Target sequence: MPITASNTTHHLKCWPQFFNEIAAGRKKHDLRRADDRRFRVGDILVLEEYDPQKEVFTGRVLEVEVTYITSADLPCALSKDALHPSFCILSISPIAH

Starting binder, an 85-residue minibinder: SKELSEPLRELAALLQMVIEAAKNEGFTPDDKRIVLEPFKRVANKIMPEVGERIKEIIDAGEVTMDDLSEVKGILLEAAIEAENS

Modelled complex:
Amino acid sequence: MPITASNTTHHLKCWPQFFNEIAAGRKKHDLRRADDRRFRVGDILVLEEYDPQKEVFTGRVLEVEVTYITSADLPCALSKDALHPSFCILSISPIAH
Amino acid sequence: SKELSEPLRELAALLQMVIEAAKNEGFTPDDKRIVLEPFKRVANKIMPEVGERIKEIIDAGEVTMDDLSEVKGILLEAAIEAENS
């Protein structure tokens, strides 16, 4: 019996301070450019920690699941008006391994 | 007044998320300008003087990370002033 998964995996840079807050479960949202890619609920984000001062990926990686998407097209008068349509807000939940 | 301060605080919270994205994704000055334009427009509807301050920042030249932080401060300052009036 085939098991079909219809999620997409996205590899994204994440600065150490935000990476740490997501890993700790304190930061639950991530705003990203969405005009060059499409995010869907159930997609996996592979957050790759990137140190901007040393200009290197540190080797730390965190996988999170997209649980909700807020965009200019969703019903919220203020976020619709103030959020540029090329961007979206991803609600994220760490994936337990 | 809550009618003014709540939307200003919501704008500031959204702008903080924009600042984080600008860092993570390395926004260009043009990216920073385009993401601020809707903040200017919405702020102008709430309190025209706040919209004018944001416009001055956008019009002054290339938009920097410091400019994004300054706009967030302007929004929070205005929210506090609205609560006291």
């Amino acid at each position: 019996m085939p098991i079909t998964a219809s999620n997409t995996t996205h590899h994204l840079k994440c600065w150490p301070q935000f990476f740490n807050e997501i890993a700790a479960g304190r930061k639950k949202h991530d705003l990203r450019r969405a005009d060059d890619r499409r995010f869907r609920v159930g997609d996996i984000l592979v957050l790759e920690e990137y140190d901007p001062q040393k200009e290197v990926f540190t080797g730390r990686v965190l996988e999170v699941e997209v649980t909700y998407i807020t965009s200019a097209d969703l019903p919220c008068a203020l976020s619709k008006d103030a959020l540029h349509p090329s961007f979206c807000i991803l609600s994220i939940s760490p994936i337990a391994h | 007044s809550k009618e003014l301060s709540e939307p200003l605080r919501e704008l500031a919270a959204l702008l903080q998320m924009v600042i984080e994205a600008a860092k993570n994704e390395g926004f260009t000055p043009d990216d920073k300008r385009i993401v601020l334009e809707p903040f200017k427009r919405v702020a102008n509807k709430i309190m025209p003087e706040v919209g004018e301050r944001i416009k001055e920042i956008i019009d002054a030249g290339e938009v920097t990370m410091d400019d994004l932080s300054e706009v967030k401060g302007i929004l929070l300052e205005a929210a506090i002033e609205a609560e006291n009036s």

The target was a DUF3850 domain-containing protein from Alphaproteobacteria. Its site combined an aromatic patch (W15, F18), hydrophobic strand residues (L31, F87, I89), several basic side chains (including K27, R32 and R33) and a helix and loop running from L78 to H84. The binder laid its first helix across the aromatic patch and strands, while its second helix reached the target's R33, F87 and D81 to H84. All structures and outcomes here were computed, and none was measured at the bench.

Each design was made from the best one so far, the incumbent, and compared with it. Replacements always refer to the binder.

D31Q+E77R came first, and predicted affinity fell sharply. The binder's D31, in the second helix, had formed a salt bridge with the target's R33, whereas E77, in the fourth helix, had no steady contact with the target. The variant could not be placed with confidence, and the pair alone did not reveal which replacement was responsible.

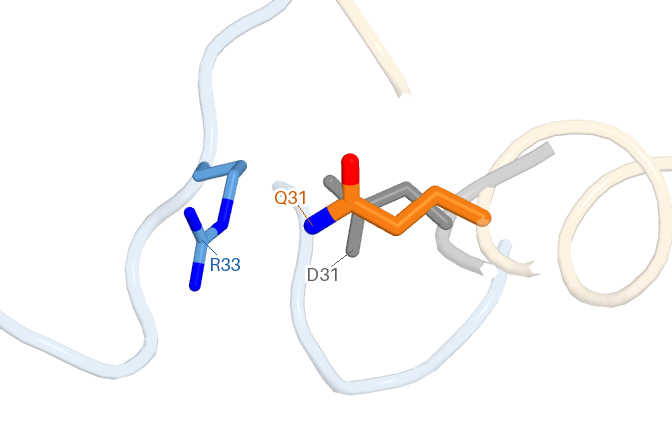
D31Q beside the target's R33, with the old side chain in gray, the new one in orange and the target in blue. Each close-up shows one of several predicted models, with close polar atoms joined by dashes; the text follows the consensus of the predictions, so the two can differ.

D31Q by itself also gave a large predicted loss, so E77R was not needed to explain the previous result. Glutamine can hydrogen bond to arginine, but it is neutral and longer than aspartate. Again no reliable pose emerged, which suggested that the short, charged link to the target's R33 helped anchor the binder.

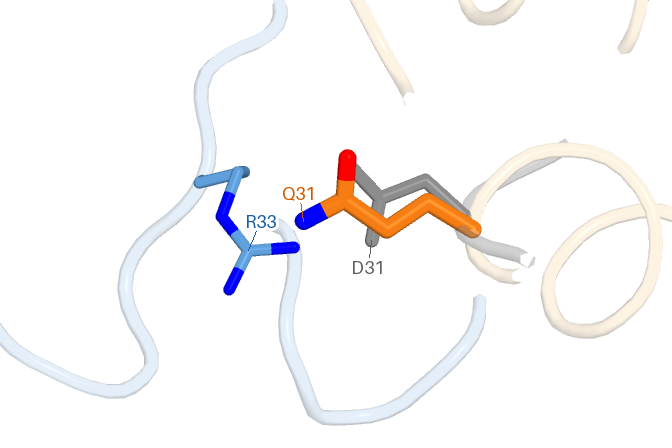
The single replacement D31Q, shown with the target's R33.

F27M+R41E was predicted to bind worse. The binder's F27, in the loop after the first helix, had rested against the target's F87, and methionine lay against the target's L31 instead. In the second helix, R41 had hydrogen bonded to the backbone of the target's D81, a contact glutamate did not keep. The first helix also changed its contacts: E20 and A21 gained backbone hydrogen bonds to the target's K27, while L14, M17 and E20 each gave up some packing.

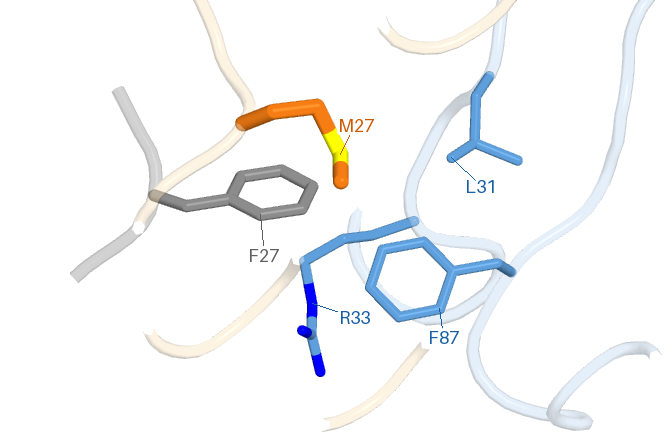
F27M with the target's L31, R33 and F87.

With L11K+E25R, predicted affinity dropped steeply. Both positions lay in the first helix. L11 had only grazed the target's A82, but E25 had made a salt bridge with the target's R32, packed against R32 and R33, and hydrogen bonded to the R33 backbone. No convincing complex was found. Putting an arginine against these arginines was a plausible cause, although charging L11 could also have disturbed the binder's own packing.

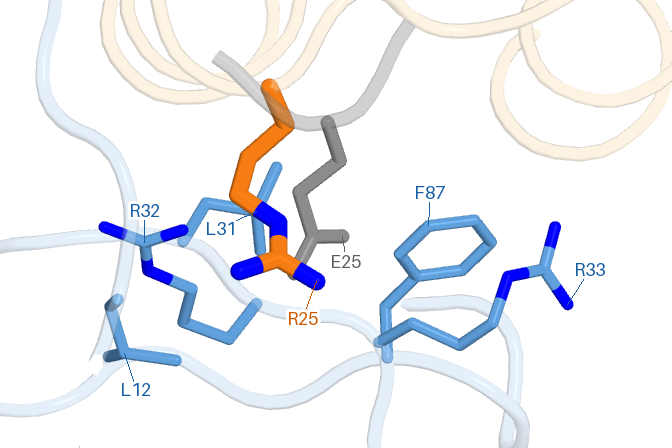
E25R among the target's L31, R32, R33 and F87.

F27S produced a large predicted loss. Serine is too small and polar to cover the target's F87 as the phenylalanine ring had, and the variant had no dependable pose. Together with the milder loss in the methionine design, this suggested that the loop needed hydrophobic bulk here.

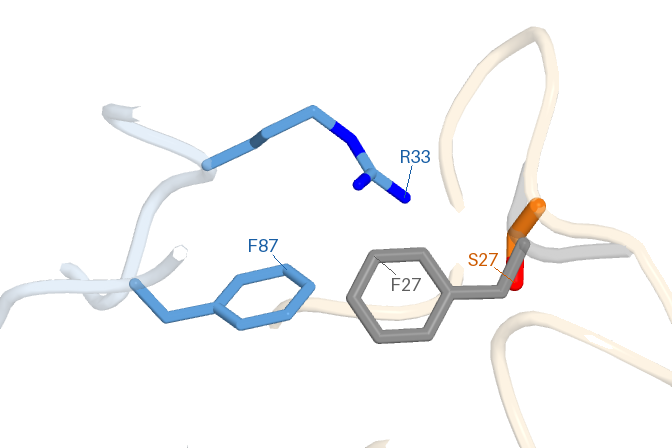
F27S laid onto the earlier design's pose, with the target's R33 and F87.

N24Q was predicted to bind far worse. Near the end of the first helix, N24 had packed against the target's C14, F18 and R32 and hydrogen bonded to the backbone of W15. Glutamine kept that bond and touched W15 and F18, but no longer C14 or R32. Its neighbor K23 lost both its backbone hydrogen bond to the target's W15 and its contact with F18, and E25 stopped packing on the target's R33. One extra methylene apparently upset a close fit.

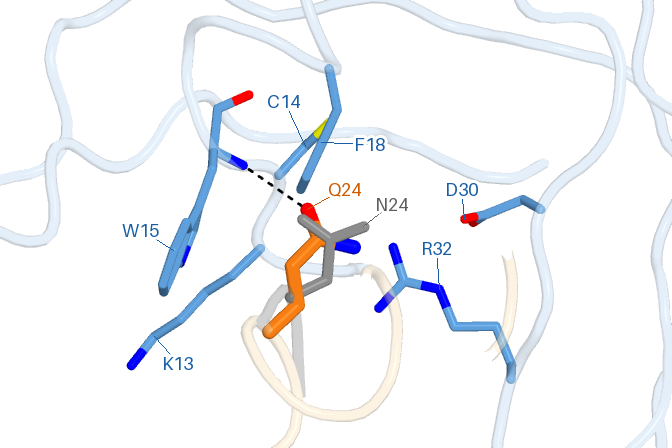
N24Q surrounded by the target's C14, W15, F18 and R32.

Predicted affinity fell heavily for L11R+F39I. L11 in the first helix and F39 in the second had each just brushed the target's A82, so the old contacts did little to explain why the pose became uncertain. Both designs with a positive charge at position 11 had now done badly, but each carried another replacement.

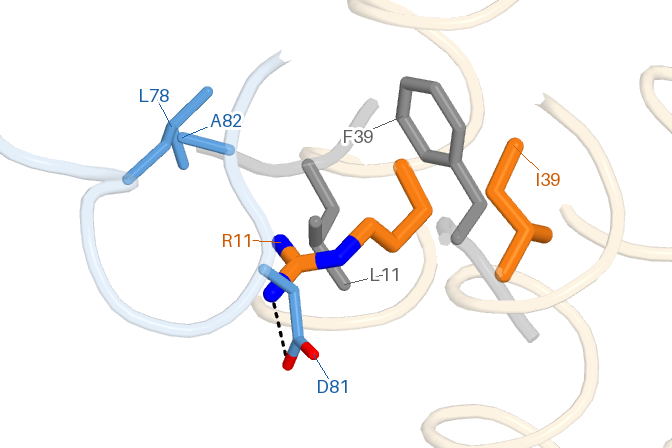
L11R+F39I near the target's L78, D81 and A82.

R41E alone left predicted affinity about the same. The hydrogen bond to the backbone of the target's D81 disappeared and glutamate found no lasting partner, so that bond looked dispensable. This pointed to F27M as the likelier source of the loss in F27M+R41E. The starting binder remained the incumbent.

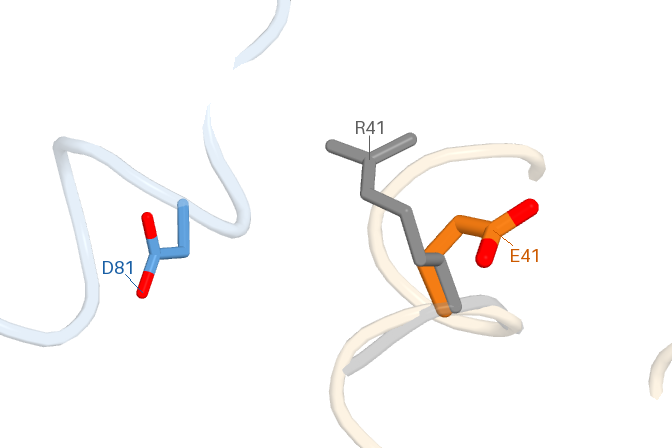
R41E next to the target's D81.

N24D+E25K brought a large predicted loss. Aspartate has nearly the shape of asparagine but lacks the amide NH2 that can donate a hydrogen bond to a backbone such as that of the target's W15. Lysine reversed the charge facing the target's R32. Either change could have been harmful, and there was no trustworthy pose to help separate them.

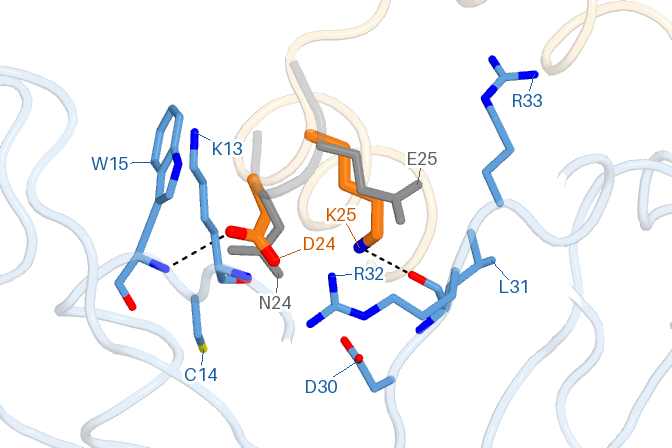
N24D+E25K with the target's C14, W15, R32 and R33.

L14F+V18I was predicted to bind much worse. In the first helix, L14 had fitted against the target's A82, L83 and I89, while V18 had lightly touched the target's L31. Both replacements stayed hydrophobic but added volume. Crowding, at the interface or within the binder, may have been why no clear binding mode was found.

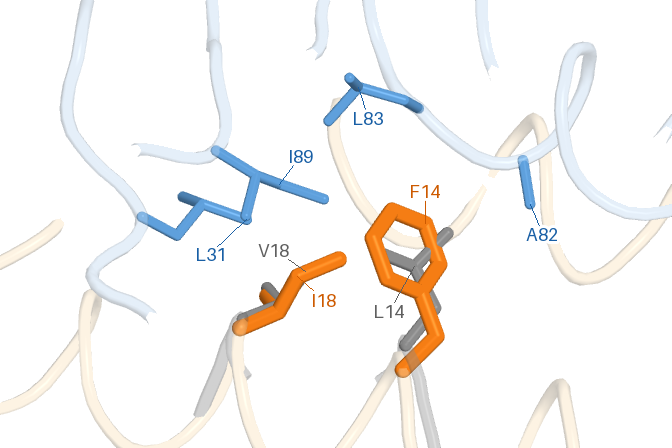
L14F+V18I facing the target's L31, A82, L83 and I89.

For E20H+E25G, predicted affinity again fell a long way, and the binder's placement was unresolved. E20, in the first helix, had lain against the target's F18 and formed a salt bridge with its K27. The pair therefore removed acidic partners for both K27 and R32 of the target, and glycine may also have loosened the end of the helix.

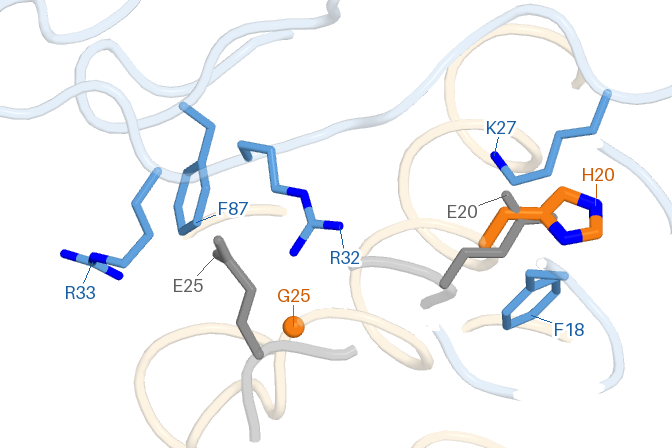
E20H+E25G with the target's F18, K27, R32 and R33.

L14E+K23V was a large predicted loss. Glutamate put a charge where leucine had met the target's nonpolar A82, L83 and I89. Valine, which is short and less comfortable in a helix, replaced a lysine that had packed against the target's W15 and F18. Both were reasonable suspects, but with no credible pose their effects could not be traced.

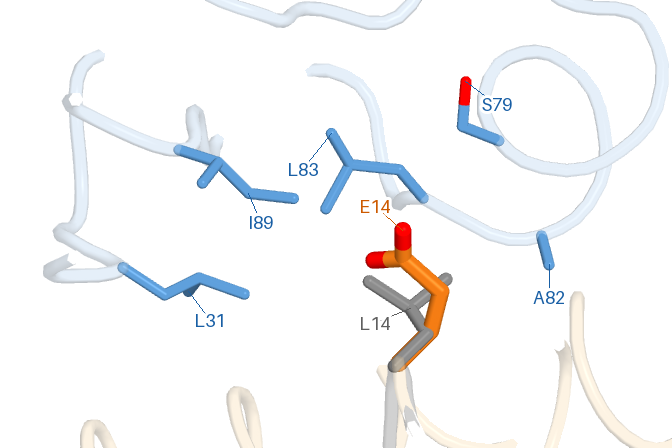
L14E laid onto the earlier design's pose, near the target's A82, L83 and I89.

I34T made no clear difference to predicted affinity. This second-helix position packed against the target's H84 both before and after. Threonine retains isoleucine's branched shape, and its hydroxyl was evidently tolerated beside a polar histidine. The incumbent stayed in place.

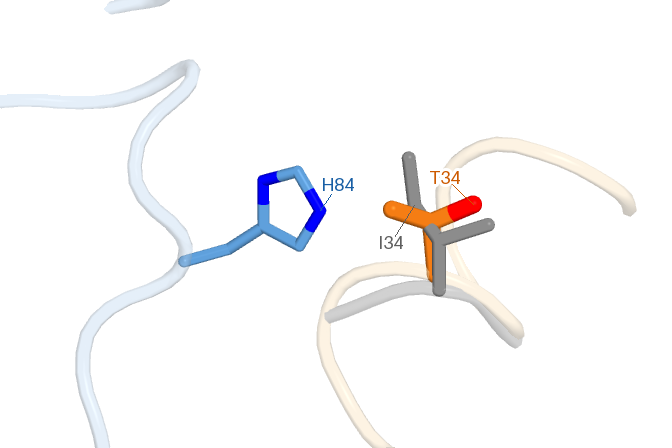
I34T against the target's H84.

N24L+D31E was predicted to bind far worse. Leucine could not make the side-chain hydrogen bond from position 24 to the backbone of the target's W15. Glutamate kept the charge that had paired with the target's R33, but held it farther out. The complex was not confidently modelled, and since the two changed together, this did not establish that glutamate at 31 was harmful by itself.

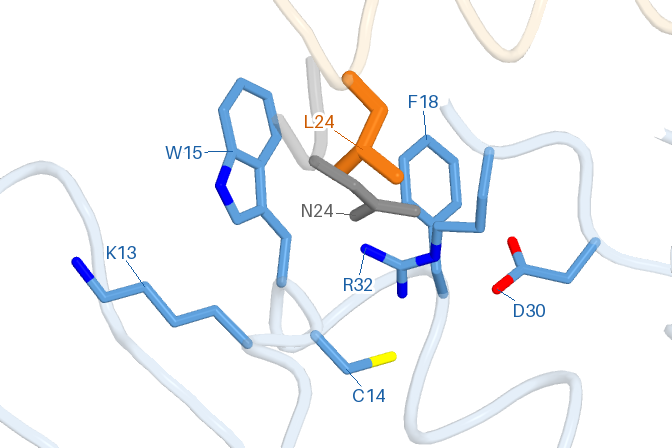
N24L with the target's C14, W15, F18 and R32.

With M17L+G26D, predicted affinity rose. In the first helix, leucine kept methionine's contacts with the target's L31 and I89 and also reached its H29. In the loop, G26 had made no steady contact, whereas aspartate formed a salt bridge with the target's K13. The binder's L14 no longer packed on the target's L83, nor E25 on R33. A snugger hydrophobic fit, the added charge pair or both could have accounted for the gain. This design became the incumbent.

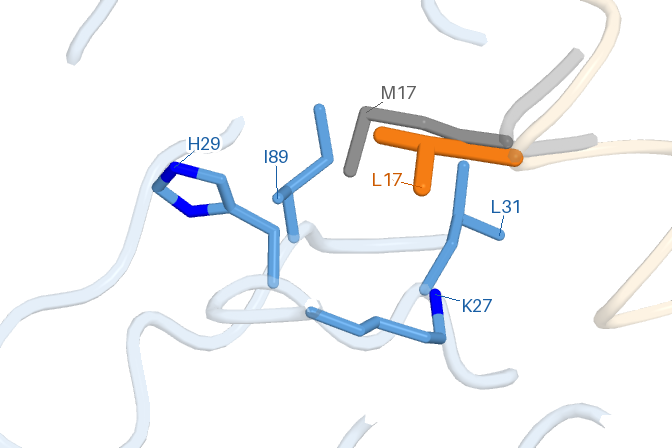
M17L with the target's K27, H29, L31 and I89.

K23V+N24H, made on that new background, gave a large predicted loss. Valine still touched the target's W15 and F18, but the backbone hydrogen bond from position 23 to W15 was gone. Histidine kept position 24's bond to W15, added one to the target's R32 and packed more widely. E25 gained a salt bridge with the target's R33 but lost its bond to that residue's backbone. The binder's D26 also parted from the target's K13, and P38 from H84. The added contacts apparently did not make up for those displaced.

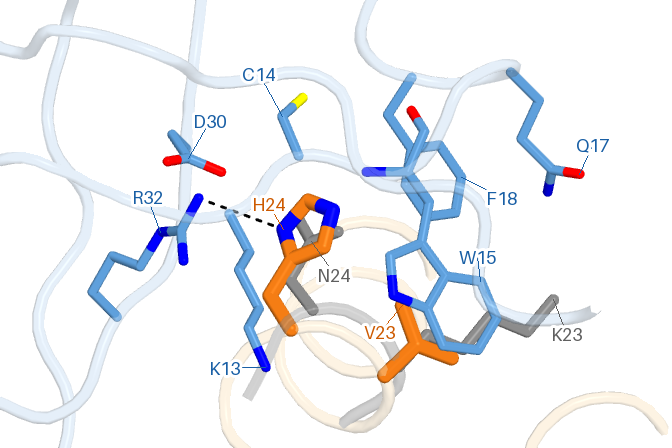
K23V+N24H beside the target's C14, W15, F18 and R32.

P7K+I34L+V35A+F39I was predicted to bind better. P7, early in the first helix, had skimmed the target's L78, and lysine made no steady contact. In the second helix, L34 still met the target's H84, A35 still met F87, and I39 remained marginal at A82. Elsewhere, E25 gained a backbone hydrogen bond to the target's R33, both E25 and F27 packed against that arginine, and N24 lost its packing on R32.

The replaced residues' own contacts did not explain the gain. Lysine, leucine and alanine favor helices more than proline, isoleucine and valine, so better-formed helices may have contributed, but no replacement could be credited individually. All four passed into the new incumbent, including F39I, which had earlier shared a large predicted loss with L11R.

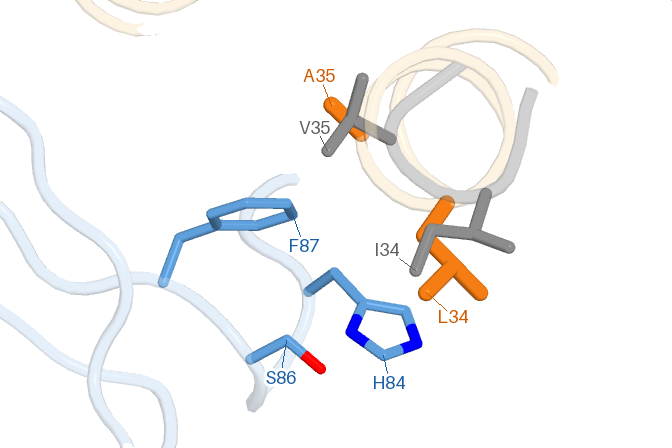
I34L+V35A with the target's H84, S86 and F87.

A21G gave a further predicted gain. The first-helix alanine had packed against the target's L31, which glycine scarcely touched. Nearby, N24 regained its packing on the target's R32, E25 formed a salt bridge with the target's R38 while giving up packing on R33, and D26 made a backbone hydrogen bond to R33. Glycine usually costs helix stability, but removing the methyl group may have let the helix end and loop settle better against the target's strand. This became the incumbent.

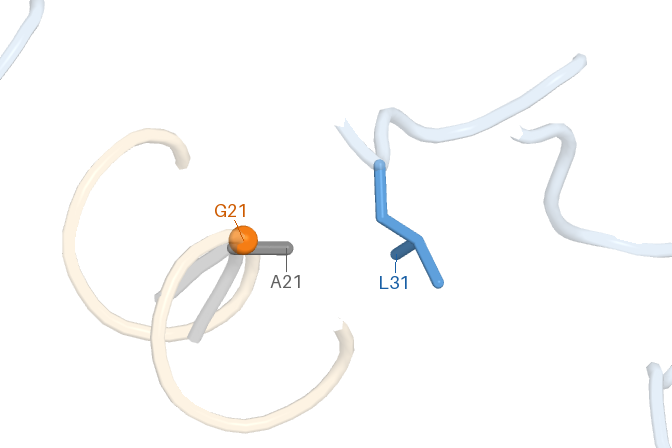
A21G opposite the target's L31.

Predicted affinity fell with L14I+P38N. Isoleucine at 14 touched the target's L78 in place of A82. In the second helix, asparagine kept proline's packing on the target's A82, L83 and H84 and added a hydrogen bond to the D81 backbone. The binder's K45 also paired with D81, and E25 switched from the target's R38 to R37. However, D26 lost its backbone bond to the target's R33, and L34 came away from F87. The binder may have shifted to a less favorable seat, though neither replacement was tested alone.

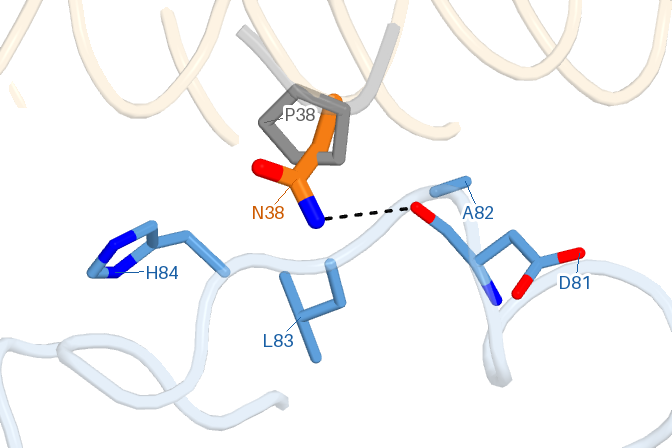
P38N with the target's D81, A82, L83 and H84.

The best design overall was therefore the incumbent carrying P7K+M17L+A21G+G26D+I34L+V35A+F39I. It had a confidently modelled interface and was predicted to bind far better than the starting binder.

Final sequence: SKELSEKLRELAALLQLVIEGAKNEDFTPDDKRLALEPIKRVANKIMPEVGERIKEIIDAGEVTMDDLSEVKGILLEAAIEAENS

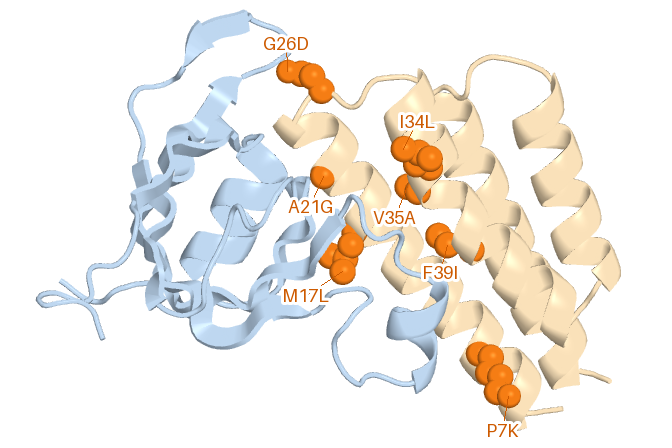
The whole final complex, with the target in pale blue, the binder in pale orange and the side chains that differ from the start as orange spheres.

For this target, the predictions favored acidic binder residues facing its basic side chains: E20 at K27, E25 at R32 and R38, D26 at K13, and D31 at R33. The evidence was cleanest for D31, where a neutral replacement alone caused a large predicted loss. They also favored the binder's K23 and N24 against the target's W15, where even the step from asparagine to glutamine was costly, and an aromatic ring at binder position 27 against the target's F87.

The best model placed leucine at binder position 14 against the target's A82, and leucine at 17 against its H29, L31 and I89. Glycine was preferred to alanine at 21, and the binder's L34, A35, P38 and V42 covered the target's surface from D81 to F87. Positions 34 and 41 tolerated the single replacements tried.

The changes most clearly disfavored were neutralizing D31, lengthening N24 and shrinking F27 to a small polar residue. Removing or reversing the charge of E25, replacing K23 or L14, and putting a positive charge at 11 also accompanied predicted losses, although only in combination with other replacements.